Tuning a minibinder against a Streptomyces HEAT repeat protein

The surface covered by this 75-residue minibinder was a mostly helical patch on a HEAT repeat protein from Streptomyces. It offered a tryptophan, a proline and a phenylalanine to pack against, with aspartates and arginines close by. Nothing here was measured: the structures were predicted, and every verdict on binding was inferred from them.

Target sequence: MAADPSPALGEALRHLARAVGRYEDDASYADGHDRWALYRAAMDTPAALPFLFDAVSLEPDGPLASGVVGDVLERVPGDERERWVGILPPAVRGFSARRARDLGVLESLEQGAVPAAAVDDLIDGWSDWLQGRAVGATADQDVLRVVSRKGRTKRIRQAAVDALRHR

Starting binder: NSEKAMKFFLRFFESLLRYKASDAKNEEEFEEVVEYVRDDYEEEVKEFSADQEKYLDEEFKKIVEKAREEFKKRQ

Folding the sequences together gives this model.
């Protein structure tokens, strides 16, 4: 039930394909998986990101657009994330918006800007994804001790224990 | 209504999983994709009632199994 891209999306896809060196005259991009493959190549090509932004802003497939934005959030500076989330339709924006907030927390943990006492107070409200990624983000042993005690799953708690052993 | 919300939810995660899994070149990469999507799913499914969550968990397992079968056919 794939539909041909709109004329505007088609033009954006051609510009994007040129930016990543994958332009083909006969590529229809009617199949979302063909678009996904192109978008994936663009994520690893910093010069292509403006073209990726334009194409994804016109992407009619919500899960496809959300998946691209979610992956891009890890590849752009924190001050760009709200802009990327904002190109998604409201109905599918929730997943990426949460990820953008969680990435901000991870960056604060990497910078040592979150004391262990604050983590102790906040960790029950963190997503499982954030709790798990926090173990890899922090160098603070006291934060790791909080996660080893309060992590929501056995896997998360064990990862924190393992990280403490390698300090 | 809740049935429409659950149907939209499942279709969203099915589509997301299939897109991300299409890049997996081996079983290790495929299982990494599954774990990523499952972590997202598990956080989002908490917005539903316990009975709805039980139903959605069984449907999500089927989505993952179908994606795994498709992955194996590409190998």
């Amino acid at each position: 039930m794939a539909a041909d891209p709109s004329p505007a999306l088609g033009e954006a896809l051609r510009h994007l394909a040129r930016a990543v060196g994958r332009y083909e005259d006969d590529a229809s991009y009617a199949d979302g998986h063909d678009r996904w493959a192109l978008y994936r190549a663009a994520m690893d090509t910093p010069a292509a990101l403006p073209f990726l932004f334009d194409a994804v802003s016109l992407e009619p497939d919500g899960p496809l657009a959300s998946g691209v934005v979610g992956d891009v959030l890890e590849r752009v500076p924190g001050d760009e994330r709200e802009r990327w989330v904002g190109i998604l339709p409201p109905a599918v924006r929730g997943f990426s918006a949460r990820r953008a907030r969680d990435l901000g927390v991870l960056e604060s943990l990497e910078q040592g800007a979150v004391p262990a006492a604050a983590v102790d107070d906040l960790i029950d409200g963190w997503s499982d994804w954030l709790q798990g990624r926090a173990v890899g983000a922090t160098a603070d042993q006291d934060v790791l001790r909080v996660v080893s005690r309060k992590g929501r799953t056995k896997r998360i708690r064990q990862a924190a224990v393992d990280a403490l052993r390698h300090r | 209504n809740s049935e429409k919300a659950m149907k939209f939810f499942l279709r969203f995660f099915e589509s997301l999983l299939r897109y991300k899994a299409s890049d997996a070149k081996n079983e290790e990469e495929f299982e990494e994709v599954v774990e990523y999507v499952r972590d997202d799913y598990e956080e989002e499914v908490k917005e539903f009632s316990a009975d709805q969550e039980k139903y959605l968990d069984e449907e999500f397992k089927k989505i993952v199994e179908k994606a795994r079968e498709e992955f194996k056919k590409r190998q």

In the starting model, the binder's first helix set F12 against target P63 and V92, Y19 against target W36 and D61, and K20 against target D71. Its acidic second helix faced target F95, R98 and R99. Each variant was built on the best design so far and compared with it, and all swaps were in the binder.

F12Y, in the first helix, was predicted to diminish binding. The phenylalanine had rested against target P63, S66, V92 and F95. Tyrosine kept P63 and V92 and hydrogen-bonded to S66, but lost F95. The new bond may not have repaid the cost of bringing a hydroxyl into mostly nonpolar surroundings.

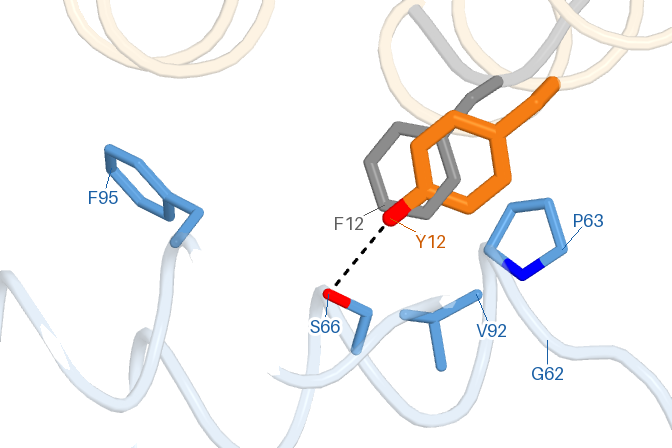
F12Y, with the old side chain in gray, the new one in orange, and target G62, P63, S66, V92 and F95 in blue. Dashes in these pictures mark polar contacts in a single prediction; only those that persist from model to model count as bonds in the text.

E43D, in the second helix, was predicted to be neutral and was not kept. The shorter acid gave up packing against target R98 and found a hydrogen bond to the backbone of target D128, while remaining near that residue's negative charge. The gain and loss may have canceled out.

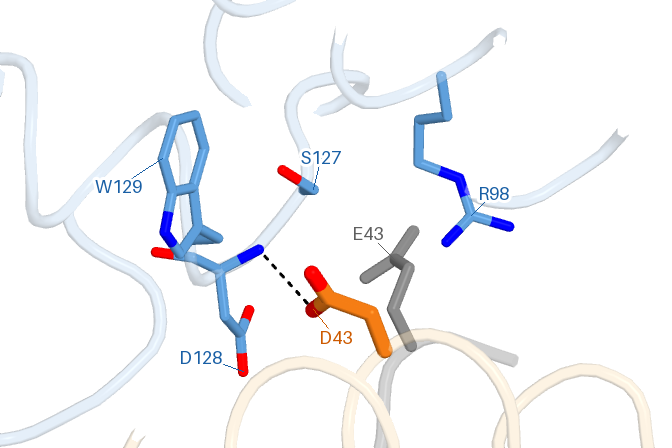
E43D beside target R98, S127, D128 and W129.

A variant combining F8A in the first helix with Y41F and E43D in the second outperformed the starting design in silico. Binder F8 had only grazed target V92, and neither A8 nor either ring at position 41 made a lasting target contact. This time D43 formed a salt bridge with target R98, replacing the one from binder E44. Binder F12 also gained packing against target G62, and L16 against target P63. The helices may have seated better, but no single swap could take the credit. All three were carried forward.

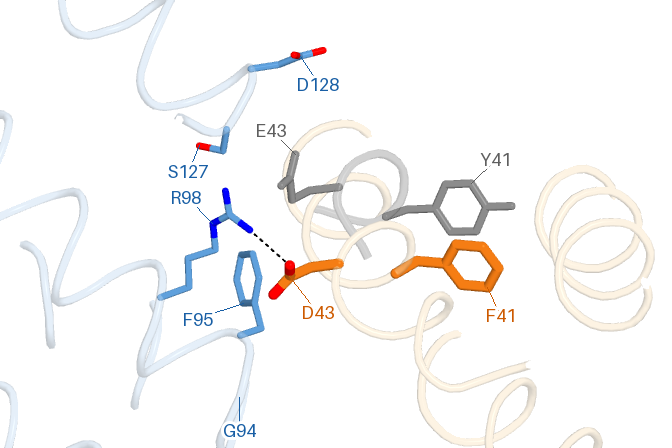
E43D and Y41F with target G94, F95, R98, S127 and D128.

Swapping in E35I on the second helix was predicted to be deleterious. The glutamate had no consistent partner, whereas isoleucine reached target R155. Salt bridges to target R98 and R99 appeared elsewhere, but binder L16 left target P63, Y36 left target F95, and D43 approached the like charge of target D128. Those costs plausibly outweighed the gains.

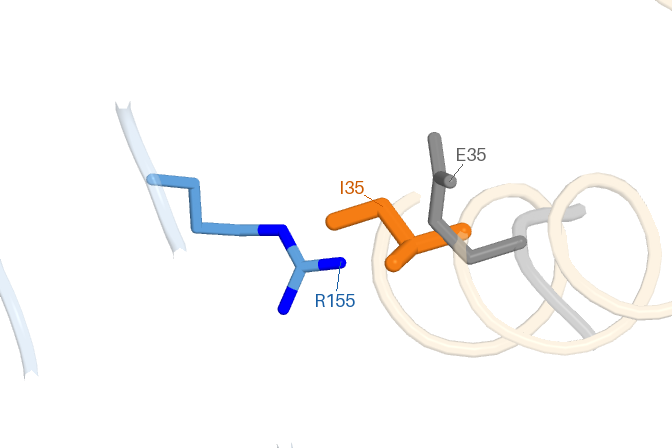
E35I next to target R155.

K20I, in the first helix, was predicted to diminish binding sharply. Lysine had done double duty, laying its hydrocarbon stem on target W36 and pairing its charged tip with target D71. Isoleucine did neither and touched target G67 and F95 instead. Added nonpolar contact was apparently a poor substitute for that arrangement.

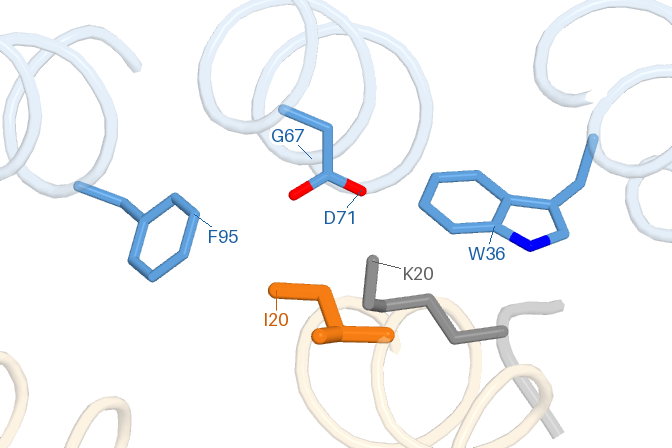
K20I among target W36, G67, D71 and F95.

Together, the first-helix swaps F12W, Y19T and K20T underperformed badly in silico. The binder adopted a different pose, with its larger W12 lying against target G70, F95, S96 and R99. T19 lacked the tyrosine's broad packing and its hydrogen bonds to target W36 and D61, while T20 had no stable partner. Much of the original interface was gone, though the blame could not be divided among the swaps.

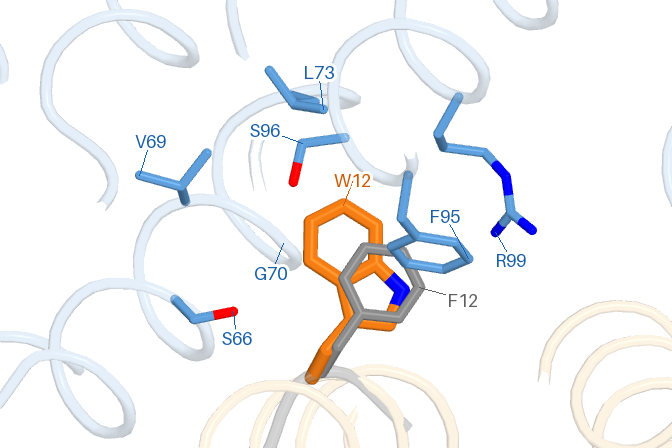
F12W near target G70, F95, S96 and R99, with the old binder overlaid on the new pose.

For L16I, also in the first helix, the prediction was diminished binding. Both isomers touched target P63, so the differences lay elsewhere: despite a new salt bridge from binder D40 to target R99, F12 lost target G62, Y36 lost target F95, and D43 lost its bridge to target R98. Isoleucine branches closer to the backbone, which may have altered how the helix sat.

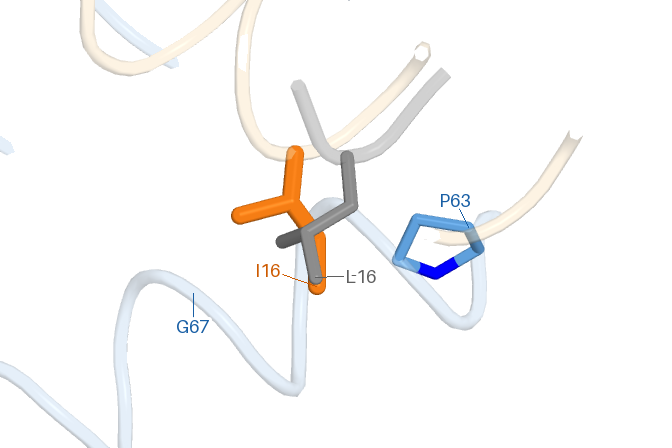
L16I beside target P63 and G67.

The combination of K20D, D23N and Y36E, spanning both helices, was predicted to be damaging. The pose changed, and D20 faced target D71 with a like charge where there had been a salt bridge. N23 hydrogen-bonded to target W36 and R40 but could not form an ion pair, and E36 lost the tyrosine's contact with target F95. Repulsion was a likely contributor, though it was not tested alone.

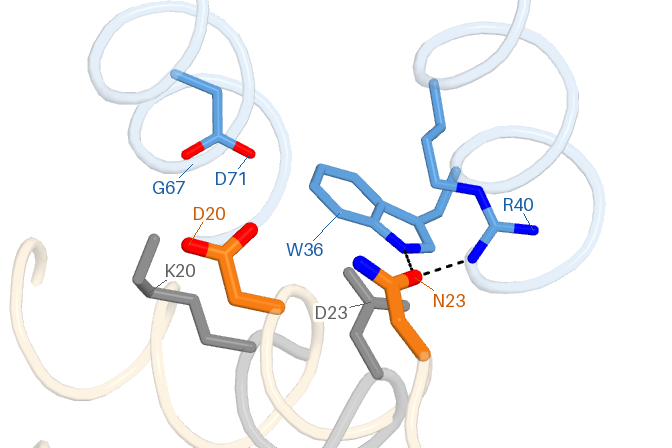
K20D and D23N with target W36, R40, G67 and D71.

E44Y, on the second helix, underperformed in silico. The glutamate had only brushed target F95, while tyrosine packed against target G94 and F95 and hydrogen-bonded to their backbone. Binder L16, however, came away from target P63. That loss may have mattered, since the local contacts alone did not explain the result.

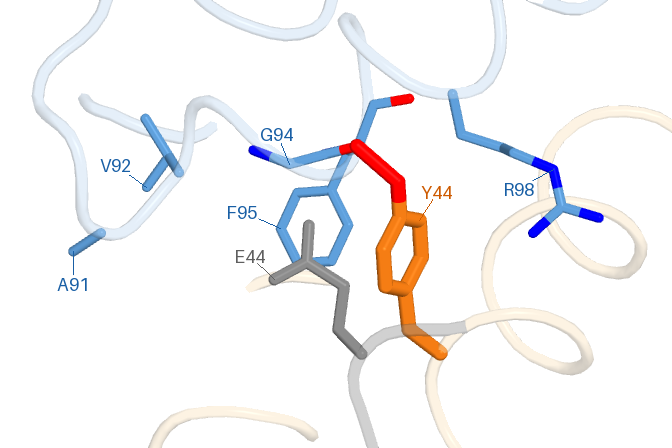
E44Y near target V92, G94, F95 and R98.

Making L16N, K20E and D40A at once was predicted to be highly deleterious. In the altered pose, polar N16 no longer covered target P63, E20 put a negative charge near target D71, and A40 lacked the aspartate's packing against target F95. Losing nonpolar contact and charge pairing together probably left too little to hold the earlier orientation.

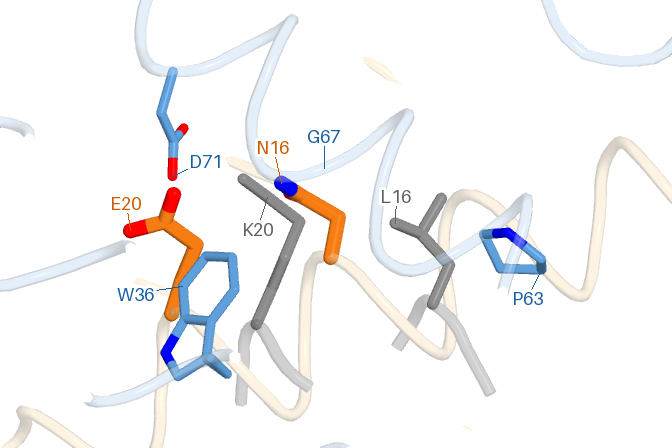
K20E and L16N with target W36, P63, G67 and D71.

On its own, K20N was predicted to be severely damaging. Asparagine still touched target W36, but the short, neutral side chain could not form the salt bridge with target D71, and binder F12 slipped off target G62. Because the tryptophan contact survived, this was the clearest sign that the lysine's charge and reach mattered. The contacts did not explain why the variant containing K20D had suffered less.

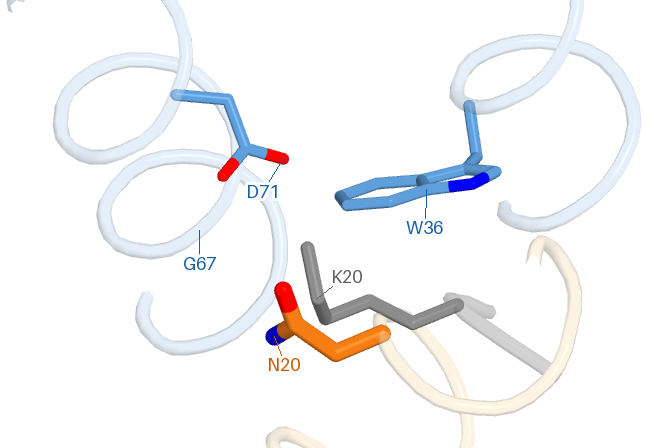
K20N beside target W36, G67 and D71.

With R18P in the first helix, the binder underperformed in silico. Both residues merely skimmed target H33, but binder F12 moved from target G62 toward S66 and F95, and binder Y36 lost F95. Proline lacks the backbone hydrogen that a helix uses for bonding, so distortion of this contact-rich helix was a reasonable explanation.

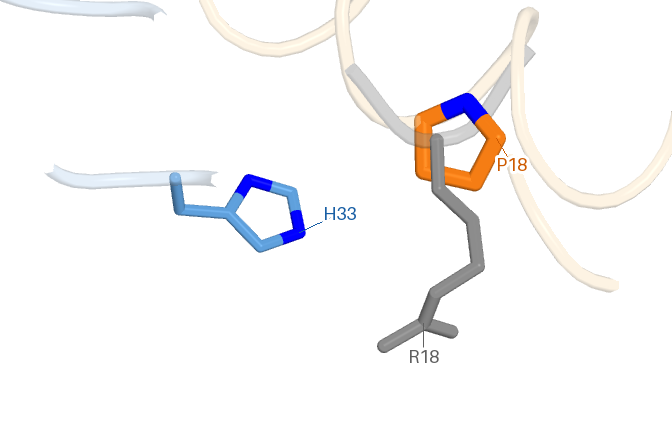
R18P next to target H33.

D23S, further along the first helix, was predicted to boost binding. Serine kept the hydrogen bond to target W36 while giving up the aspartate's packing and its salt bridge with target R40. Meanwhile, binder Y19 gained contact with target P63, K20 with target G67, and D43 with target F95. A smaller residue may have let the rest of the interface settle closer. This variant became the best design so far.

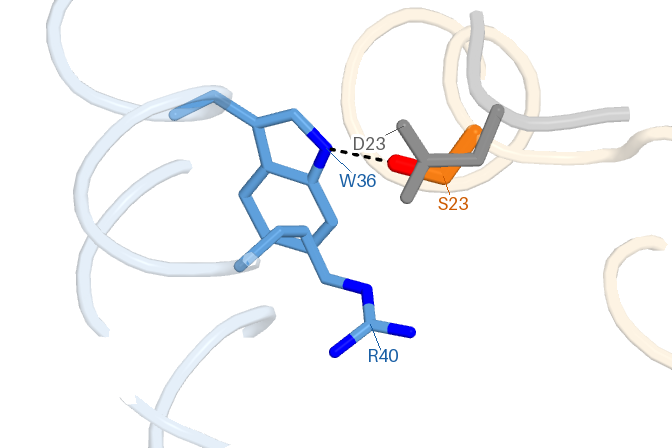
D23S with target W36 and R40.

The second-helix swap E31L was predicted to be tolerated, with no real gain, and was left behind. Neither side chain engaged the target consistently, which fit the lack of effect. Binder Y19 lost its contact with target P63, suggesting that this particular touch was not decisive.

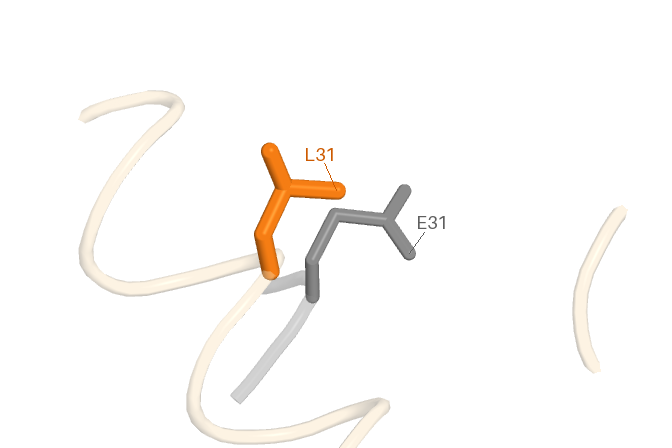
E31L, with no target residue near enough to be drawn.

A variant carrying F12Y, L16R and D39N underperformed by a wide margin in silico. The pose shifted, and both Y12 and R16 left target P63. R16 paired with target D71 but also sat near the positive charge of target R99. On the second helix, N39 lost the aspartate's salt bridge to R99 and its packing against target F95. Any of these changes could have contributed, and F12Y had already underperformed alone in the starting design.

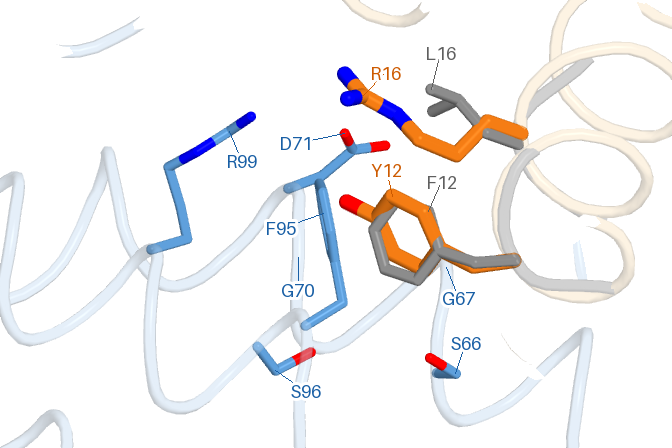
F12Y and L16R near target S66, D71, F95 and R99, with the old binder overlaid on the new pose.

F12L was predicted to diminish binding greatly. The ring had spanned target G62, P63 and V92, whereas leucine reached only P63. The binder shifted, and its Y36 and D39 came off target F95, although new polar contacts formed. Hydrophobicity alone seemed insufficient at position 12, where the size and flat shape of phenylalanine probably helped set the pose.

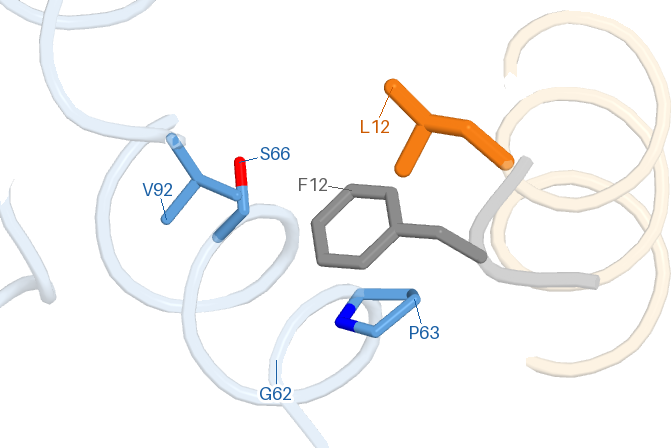
F12L among target G62, P63, S66 and V92.

S15N and S22W in the first helix, joined by Y36F in the second, were predicted to be deleterious. N15 still touched target P63. W22 exchanged the serine's hydrogen bond to target W36 for packing against target H33 and W36, and binder F36 added target G70 and R99 to its contact with F95. The lost hydrogen bond or the extra bulk may have been responsible, but the contacts did not settle it.

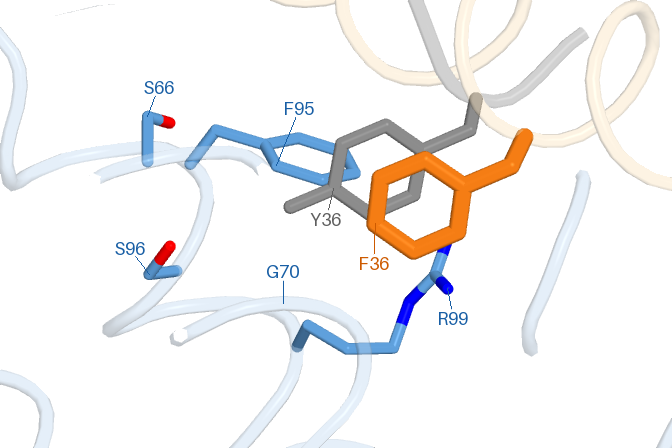
Y36F with target S66, G70, F95, S96 and R99.

The best design overall carried F8A, D23S, Y41F and E43D. It outperformed the starting binder in silico, and its interface was predicted with confidence.

Final binder: NSEKAMKAFLRFFESLLRYKASSAKNEEEFEEVVEYVRDDFEDEVKEFSADQEKYLDEEFKKIVEKAREEFKKRQ

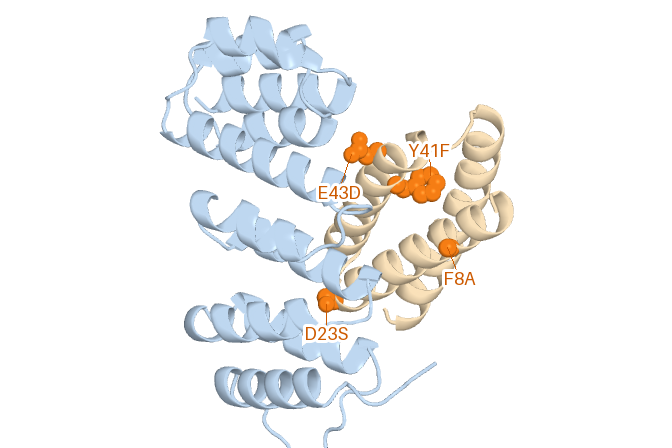
The final complex, with the target in pale blue, the binder in pale orange, and the side chains changed by F8A, D23S, Y41F and E43D as orange spheres.

For this target, the predictions favored a first helix with phenylalanine at 12 and leucine at 16 over target P63, and lysine at 20 reaching across target W36 to D71. Tyrosine at 19 packed broadly and hydrogen-bonded to target D61, though it was never changed alone. Small serines at 22 and 23 hydrogen-bonded to target W36, with the direct evidence coming from position 23. On the second helix, the favored design gathered Y36, D39, D40 and D43 around target F95, with D39 and D43 pairing with target R99 and R98, respectively.

The predictions went against replacing binder K20, changing the ring at 12, putting isoleucine at 16 or proline at 18, and adding bulky hydrophobic side chains at 35 or 44. New contacts at the edge tended not to pay when they disturbed the packing around target P63 and F95.